Scientist: The target is a bacterial restriction endonuclease, possibly one domain of it: MSKGLTPSDKDIWQLIQGFLGGDISIVPYVQEIFLLESHIAGTSHLNLREVEPELNPGDPLLFRREPDNEHDQLAIAILDQKERKLGYIPRANNEVLARLMDAGKLVFGKLESKEWVDNWLKITMRVYLKDL
Starting antibody, heavy chain then light chain, each numbered sequentially from its own first residue: VH: DVQLQESGPSLVKPSQTLSLTCSVTGDSITIFQWSWIRKFPGNRLEYMGYVAVDDSTYYNPSLKSRISITRDTSKNQYYLDLNSVTTEDTATYYCANLYQFYWGQGTLVTVSA VL: DIVLTQSPATLSVTPGNSVSLSCRASQSIEAELHWYQQKSHESPRLLIKYASDLMSGIPSRFSGSGSGTDFTLSINSVETEDFGMYFCQQQWDTPLTFGGGTKLEIK

Folding the sequences together gives this model.
Amino acid sequence: MSKGLTPSDKDIWQLIQGFLGGDISIVPYVQEIFLLESHIAGTSHLNLREVEPELNPGDPLLFRREPDNEHDQLAIAILDQKERKLGYIPRANNEVLARLMDAGKLVFGKLESKEWVDNWLKITMRVYLKDL
Amino acid sequence: DVQLQESGPSLVKPSQTLSLTCSVTGDSITIFQWSWIRKFPGNRLEYMGYVAVDDSTYYNPSLKSRISITRDTSKNQYYLDLNSVTTEDTATYYCANLYQFYWGQGTLVTVSA
Amino acid sequence: DIVLTQSPATLSVTPGNSVSLSCRASQSIEAELHWYQQKSHESPRLLIKYASDLMSGIPSRFSGSGSGTDFTLSINSVETEDFGMYFCQQQWDTPLTFGGGTKLEIK
């Protein structure tokens, strides 16, 4: 449940999770299709010192389109489970992802690793498509 | 396990179209994007472009209108067409997925009269 | 286009010595830099992803460092199988680009 999401998109995510949790025979119909590995861009422009201890490998990451972003109309913001902004999808990776999200596909991430490199928080993730 | 294999002619005459096929096994080419890269004599690598899950394409401006990358999802294959070749297009051609880090074995194509 | 400048172009080394290979980007690419090894008649082999993440199956004598514009591939105690070409590649913006390569050869 990740893409250029609005509040209504989060409602869709909750419906899918409830659907899966309520019927074991339905679980096999929903698959996570691995698309790519990516890092999270622009973390140095955010105050992540207080957020970083709460981030763990395996955490789901929510994607939100920012079509009004003045620097990149294809921008995709990355949020943690508390909807705090962690950064962006790198430009080389966002073109196809943005088109998928704008077409209504459910794209999301899972945090893979985190590492401080001096004052820069390097976060890598795996990006998935939810096959509904 | 994912494998990419290039196939096509090893010799092409100047002014003709170079056509290559990439056959993919172990994964579907409908997932994300799939690229062509070439390595010239002298070891310079050039990213040529991609075809993506929605059939959208990107072509390196250095190749302008000479390049076409297409796919056939029923065969799990994608293709390179390079028009109006010259001897300067002699290179080893690779199919690759640079987002999941898969490379083909490469195929040398010589452009010669 | 983002230009990656690799230096030196050729590096001659006696097996057992350590070396460092440089890759400099024309603009910040944060950590979106990958290192490949390519031996004669082989396809590129990914060694390091995202500047410093060693790929499974790559000997620990290989390491990567750097962020932003300046990146280094280090090889501790070079072995004879390490000779060949080394390329950096950026994944920050399209078109994806490669460095000109460093040839590692026996002294």
């Amino acid at each position: 449940m990740s893409k250029g999401l609005t509040p209504s998109d989060k409602d869709i995510w909750q419906l899918i999770q409830g659907f899966l949790g309520g019927d074991i025979s339905i679980v096999p119909y929903v698959q996570e299709i691995f698309l790519l590995e990516s890092h999270i861009a622009g973390t140095s422009h955010l105050n992540l010192r207080e957020v970083e201890p709460e981030l763990n490998p395996g955490d789901p990451l929510l994607f939100r389109r920012e079509p009004d972003n003045e620097h990149d109309q294809l921008a995709i913001a990355i949020l943690d489970q508390k909807e705090r902004k962690l950064g962006y999808i790198p430009r080389a990776n966002n073109e196809v992802l943005a088109r998928l999200m704008d077409a209504g596909k459910l794209v999301f991430g899972k945090l893979e690793s985190k590492e401080w490199v001096d004052n820069w928080l390097k976060i890598t993730m795996r990006v998935y498509l939810k096959d509904l | 396990d994912v494998q990419l294999q290039e196939s096509g002619p090893s010799l092409v005459k100047p002014s003709q179209t170079l056509s290559l096929t990439c056959s993919v096994t172990g994964d579907s080419i409908t997932i994300f994007q799939w690229s062509w890269i070439r390595k010239f004599p002298g070891n310079r690598l050039e990213y040529m472009g991609y075809v993506a899950v929605d059939d959208s394409t990107y072509y390196n401006p250095s190749l302008k209108s000479r390049i076409s990358i297409t796919r056939d999802t029923s065969k799990n294959q994608y293709y390179l067409d390079l028009n109006s070749v010259t001897t300067e297009d002699t290179a080893t051609y690779y199919c690759a997925n640079l987002y999941q880090f898969y490379w083909g074995q490469g195929t040398l194509v010589t452009v010669s009269a | 286009d983002i230009v990656l400048t690799q230096s030196p172009a050729t590096l001659s080394v006696t097996p057992g010595n350590s070396v460092s290979l440089s890759c400099r980007a024309s603009q910040s690419i944060e950590a979106e830099l990958h290192w490949y090894q390519q031996k004669s008649h082989e396809s590129p082999r990914l060694l390091i992803k995202y500047a410093s993440d060693l790929m499974s199956g790559i000997p620990s004598r290989f390491s990567g460092s750097g962020s932003g514009t300046d990146f280094t591939l280090s090889i501790n105690s070079v072995e004879t199988e390490d000779f060949g070409m080394y390329f950096c590649q950026q994944q920050w913006d399209t078109p994806l680009t490669f460095g000109g390569g460093t040839k590692l050869e026996i002294k």
Every structure and every verdict on binding here is computed from a modelled interface, not measured. Trial 1 is light W92L, in CDR-L3. What does the leucine do?

Colleague: It is disfavored by the calculation, so the starting design remains the best design so far. W92 lies against target A41, and its backbone pairs with the backbone of target A92. L92 keeps the backbone pairing but loses the contact with A41. Leucine is smaller than tryptophan and has no aromatic ring, so it probably fills less of the space beside the target loop.

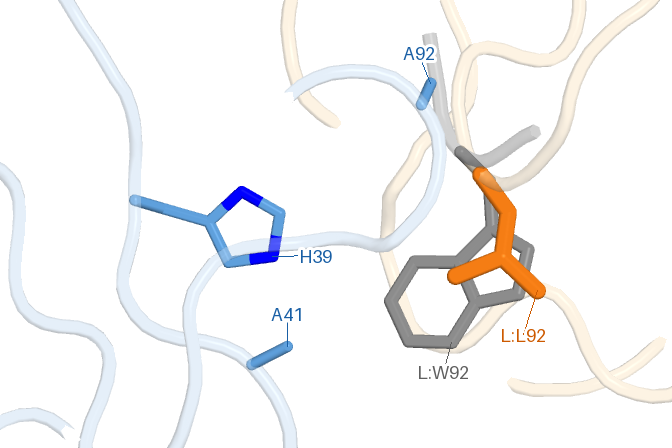
Light W92L, with the old side chain in gray, the new one in orange and target residues H39, A41 and A92 in blue. In every panel, a dashed line is a polar contact in that particular model; a bond that most other predictions lack is treated as absent in the text.

Scientist: Trial 2 goes to the heavy chain: I31S, in CDR-H1. Does a small polar residue change anything there?

Colleague: Predicted affinity stays about the same, and the mutation is not carried forward. I31 makes only slight contact with target F34 and L35, and S31 does likewise. Nearby, heavy F32 now reaches target N93, and heavy Y99 gains a hydrogen bond to N93. A side chain with so little contact probably has little to lose when it shrinks.

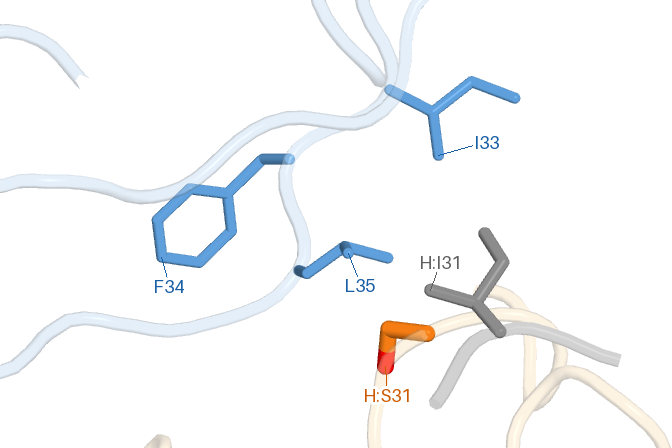
Heavy I31S, shown with target residues I33, F34 and L35.

Scientist: Trial 3 is light E32D, in CDR-L1. The charge stays and the side chain gets shorter. What happens?

Colleague: This mutation is predicted to strengthen binding, so light D32 joins the best design so far. E32 hydrogen-bonds to target H39 and touches H39 and P90. D32 keeps both interactions with H39 and gives up P90. On the heavy chain, Y99 swaps its hydrogen bond to the backbone of target A92 for a backbone-to-backbone one with target E37, which F101 now touches too. Perhaps the shorter acid keeps the useful polar contact while letting the chains settle closer to E37, but that is only an inference.

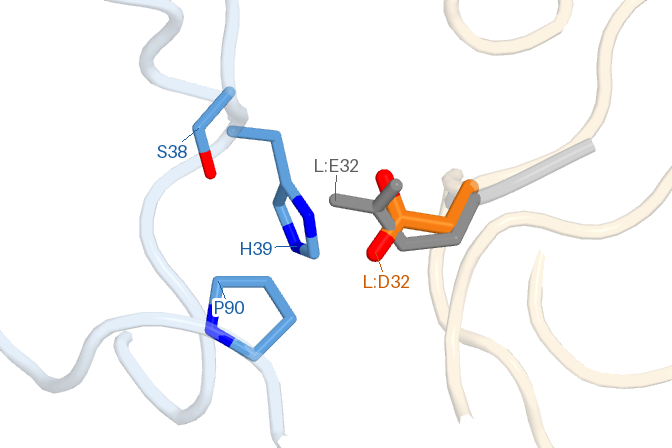
Light E32D, shown with target residues S38, H39 and P90.

Scientist: Trial 4 is light D53W, in CDR-L2. An acid becomes a large aromatic residue. How does it fare?

Colleague: It is computed to be unfavorable, and D53 stays. D53 forms a salt bridge with target K122, although it also sits near target E115, which carries the same charge. W53 touches more of the target, namely S113, E115, K122 and T124, and hydrogen-bonds to E115. Even so, the salt bridge is gone, and so is heavy Y50's hydrogen bond to target E95. The likeliest cost is the lost charge pairing with K122, which the extra contact doesn't seem to repay.

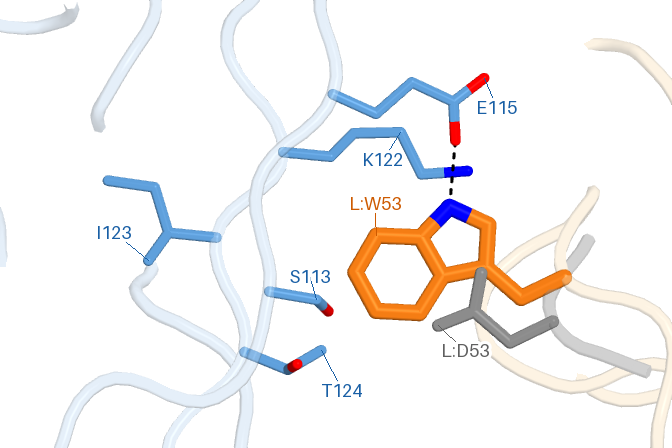
Light D53W, shown with target residues S113, E115, K122, I123 and T124.

Scientist: Trial 5 returns to light W92, this time as W92G. What if the side chain is removed altogether?

Colleague: Predicted affinity falls, and W92 is kept. In the best design so far, the tryptophan covers target H39 and A41 and pairs backbone to backbone with A92. G92 only grazes target R91 and A92, and that pairing disappears. Heavy Y50 also loses its contact with target V96. Light Q91 picks up a hydrogen bond to target N93, without rescuing the prediction. Glycine has no side chain to cover H39 and A41, which fits the poor result for leucine here as well.

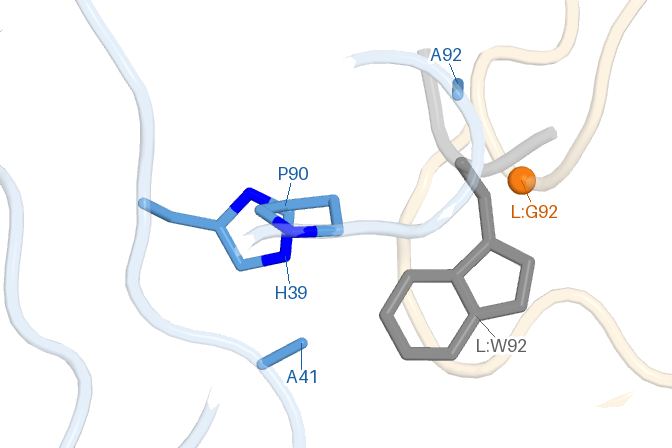
Light W92G, shown with target residues H39, A41, P90 and A92.

Scientist: Trial 6 is heavy Q100F, in CDR-H3. Does an aromatic ring suit the spot?

Colleague: The calculation disfavors it, and Q100 stays. The glutamine side chain hydrogen-bonds to the backbones of target F34 and L35 while lying against both residues. F100 rests on target F34 and L36 but makes neither hydrogen bond. Heavy Q33 and V53 also lose their contacts with target V96 and L100. A phenylalanine side chain cannot hydrogen-bond as glutamine does, so the exposed backbone of that target strand is probably left less satisfied.

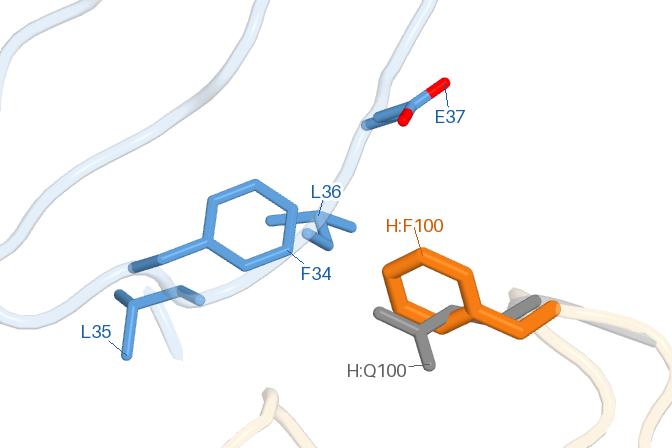
Heavy Q100F, with the old binder laid onto the new pose and target residues F34, L35, L36 and E37 drawn.

Scientist: Trial 7 is light D93G, in CDR-L3. What does losing this acid do?

Colleague: Predicted affinity drops sharply, so D93 is retained. D93 lies against target R91 and forms a salt bridge with it. G93 has only slight contact with target A92. Light W92 moves onto R91, but heavy Q100 loses its hydrogen bonds to the backbones of target F34 and L35. The plainest reading is that an arginine on the target has lost its oppositely charged partner.

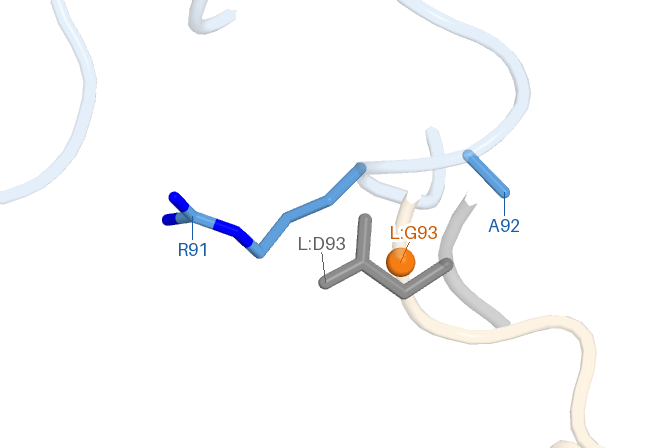
Light D93G, shown with target residues R91 and A92.

Scientist: Trial 8 is light E30I, in CDR-L1. Can a greasy side chain stand in for this glutamate?

Colleague: Binding is predicted to weaken by a large margin, and E30 remains. The glutamate hydrogen-bonds to target H39 and to the backbone of target G42, and also touches H39 and A41. I30 gives all of that up and leans on target W120 instead. Heavy F101 loses its contact with target E37 too. Isoleucine's side chain cannot form hydrogen bonds, which probably explains much of the loss.

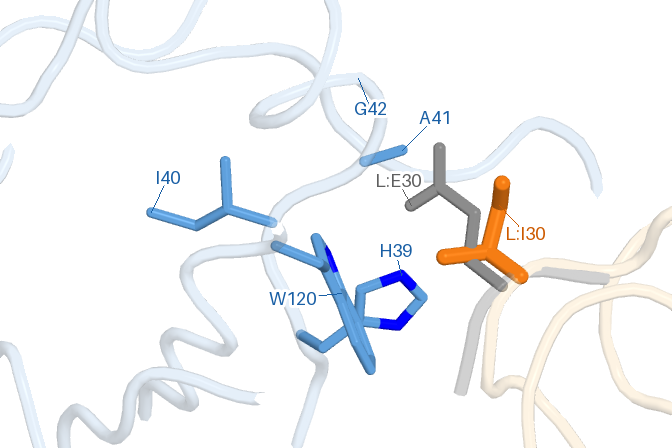
Light E30I, shown with target residues H39, I40, A41, G42 and W120.

Scientist: Trial 9 takes heavy position 31 again, now as I31R. Does a long, charged side chain help?

Colleague: It is computed to be unfavorable, and I31 is kept. The isoleucine touches target I33 and L35. R31 touches F34 and L35 and gains a hydrogen bond to the backbone of F34. Meanwhile, heavy Q100 loses its hydrogen bonds to the backbones of F34 and L35. The arginine may be too bulky to share this stretch of strand with Q100, whereas the small serine tried earlier made little difference.

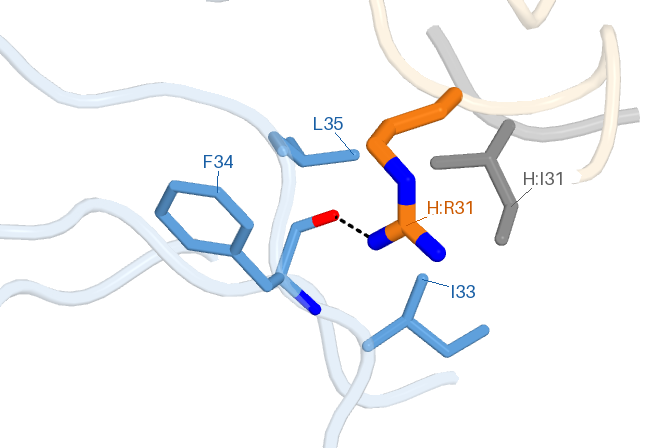
Heavy I31R, shown with target residues I33, F34 and L35.

Scientist: Trial 10 makes two mutations at once, heavy S56Y + light A31I, in CDR-H2 and CDR-L1. How does the pair do?

Colleague: The pair is favored by the calculation, and both mutations enter the best design so far. Heavy S56 hydrogen-bonds to target R99. Y56 hydrogen-bonds to target E95 instead and covers both E95 and R99. Light A31 touches target W120 and K122, and I31 adds H39. There are losses: heavy Y50 no longer hydrogen-bonds to E95, and heavy D54 loses its salt bridge with R99. Both new side chains are larger and cover more of the target, which may be the benefit, but nothing here separates their effects.

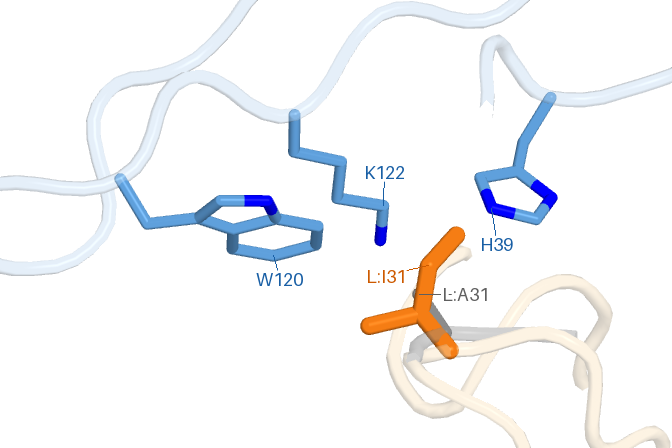
Light A31I, shown with target residues H39, W120 and K122.

Scientist: Trial 11 is another pair, heavy I31S + heavy Q33F, both in CDR-H1. What is the verdict?

Colleague: Predicted affinity falls, and neither mutation is kept. In the current best design, heavy I31 lies against target L35, L100 and L129, and S31 has only light contact with I33 and L35. F33 keeps Q33's contact with target V96 and adds L36. The lost nonpolar contact at position 31 may outweigh that gain, but the pair doesn't show which mutation does the harm.

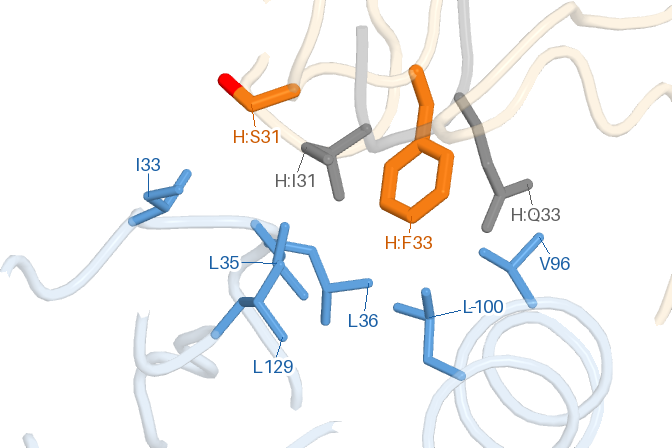
Heavy I31S + heavy Q33F, shown with target residues I33, L35, L36, V96, L100 and L129.

Scientist: Trial 12 is heavy F32Y, also in CDR-H1. It adds just a hydroxyl group. Does that matter?

Colleague: It is predicted to weaken binding, so F32 stays. The phenylalanine sits among target L35, L36, V96 and L97. Y32 touches only L35 and hydrogen-bonds to the backbone of target F34. Heavy Y99 gains contact with target N93 and a hydrogen bond to the backbone of A92. Packing is traded for polar contacts, and the contacts alone don't make clear why the balance is unfavorable.

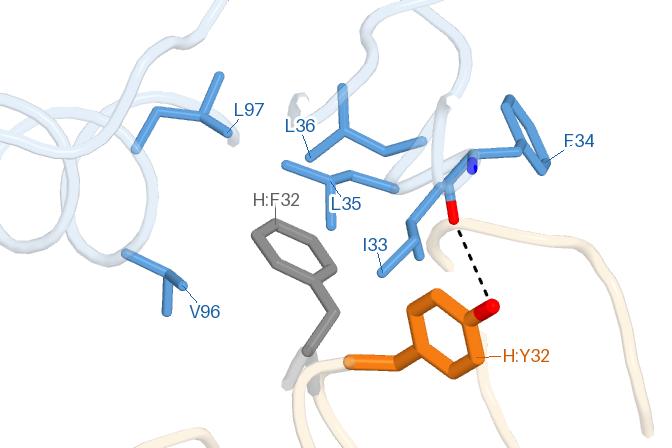
Heavy F32Y, shown with target residues I33, F34, L35, L36, V96 and L97.

Scientist: Trial 13 combines heavy I31S + light I31H, one mutation in each chain's first CDR. What does the model show?

Colleague: The combination is disfavored, and both isoleucines stay. Heavy S31 keeps target L35 but loses L100 and L129. Light H31 keeps W120 but loses H39 and K122. The whole binder also shifts on the target, and heavy Y56 loses its contact and hydrogen bond with E95. Two smaller or more polar side chains may anchor the binder less firmly, though with a shift this broad, neither can be singled out.

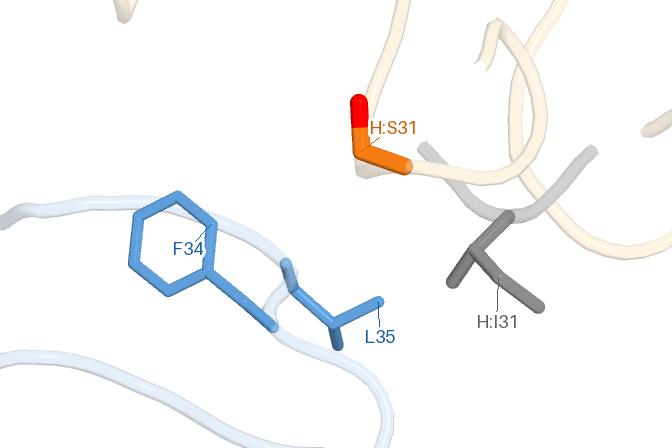
Heavy I31S, with the old binder laid onto the new pose and target residues F34 and L35 drawn.

Scientist: Trial 14 is heavy A52F + light T94L, in CDR-H2 and CDR-L3. Do larger nonpolar groups help here?

Colleague: The calculation strongly disfavors the pair, and neither is carried forward. Heavy F52 keeps A52's contact with target V96 and adds L100, while light L94 strengthens a slight contact with target A92. Yet heavy F32 loses L36 and V96, and heavy I31 loses L129. The added bulk may crowd out neighbouring contacts, but the two mutations are not tested apart.

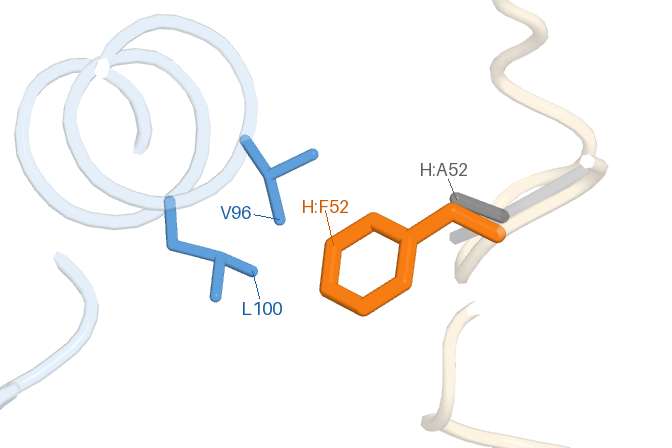
Heavy A52F, shown with target residues V96 and L100.

Scientist: Trial 15 revisits heavy position 32 with F32Q. What does glutamine do there?

Colleague: Predicted affinity rises, and Q32 enters the best design so far. F32 touches target L35, L36, V96 and L97. Q32 keeps only L35 and hydrogen-bonds to the backbone of F34. That is the same direct pattern as the tyrosine, which was predicted to be worse, so the contacts don't explain the difference. Glutamine's lack of an aromatic ring may matter, but that is a guess.

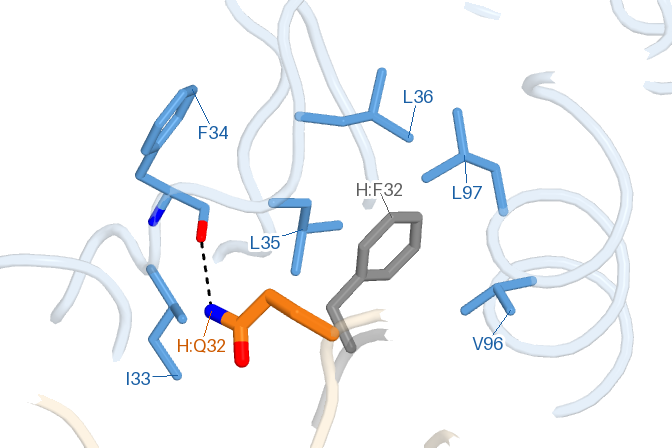
Heavy F32Q, shown with target residues I33, F34, L35, L36, V96 and L97.

Scientist: Trial 16 is light L96F, in CDR-L3. Is the larger side chain tolerated?

Colleague: It is predicted to weaken binding, and L96 stays. The leucine makes only slight contact with target A92, and F96 presses against it more fully. In exchange, light D32 loses its hydrogen bond to target H39, light W92 loses its backbone pairing with A92, and heavy Y50 loses V96. The bulkier ring probably disturbs neighbours that matter more.

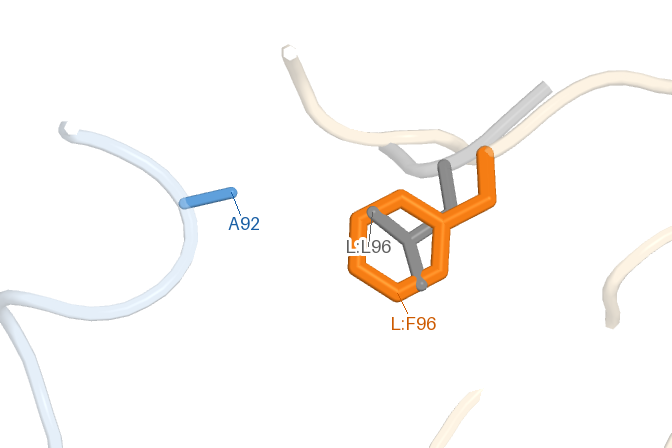
Light L96F, shown with target residue A92.

Scientist: So where does that leave the design?

Colleague: The overall best is the design from trial 15, carrying light E32D, heavy S56Y, light A31I and heavy F32Q. Its predicted binding is far better than the starting design's.
Final heavy and light chains: VH: DVQLQESGPSLVKPSQTLSLTCSVTGDSITIQQWSWIRKFPGNRLEYMGYVAVDDYTYYNPSLKSRISITRDTSKNQYYLDLNSVTTEDTATYYCANLYQFYWGQGTLVTVSA VL: DIVLTQSPATLSVTPGNSVSLSCRASQSIEIDLHWYQQKSHESPRLLIKYASDLMSGIPSRFSGSGSGTDFTLSINSVETEDFGMYFCQQQWDTPLTFGGGTKLEIK

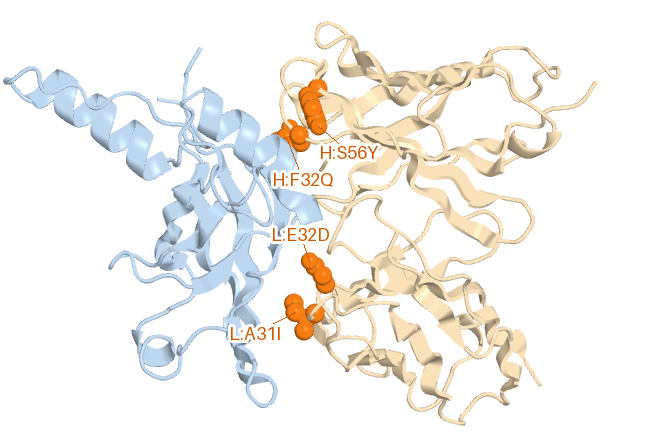
The whole final complex, with the target in pale blue, the binder in pale orange and the side chains that differ from the start as orange spheres.

Scientist: What does this target want from a binder, then?

Colleague: Going by the predictions, polar and charged partners in the right places come first. The light chain is favored with acids at 93, facing target R91, and at 53, facing K122. It is also favored with a glutamate at 30 for H39 and the G42 backbone, and with the shorter aspartate at 32 for H39. Light 92 favors a tryptophan over H39 and A41, since both smaller residues tried there do worse.

On the heavy chain, the predictions favor glutamine at 100, where it hydrogen-bonds to the backbones of F34 and L35, and at 32, where it beats both phenylalanine and tyrosine for reasons the contacts leave open. Position 31 tolerates serine in the starting design, but arginine is disfavored. Serine's later failures came in pairs, so they leave its own effect uncertain. Tyrosine at heavy 56 and isoleucine at light 31 look useful together, with their separate shares unknown.

What to avoid is removing an acid that faces a basic target residue, replacing a hydrogen-bonding side chain with a greasy one at light 30 or heavy 100, and assuming that more contact means better binding. Light D53W and L96F both add contact, and both are predicted to be worse.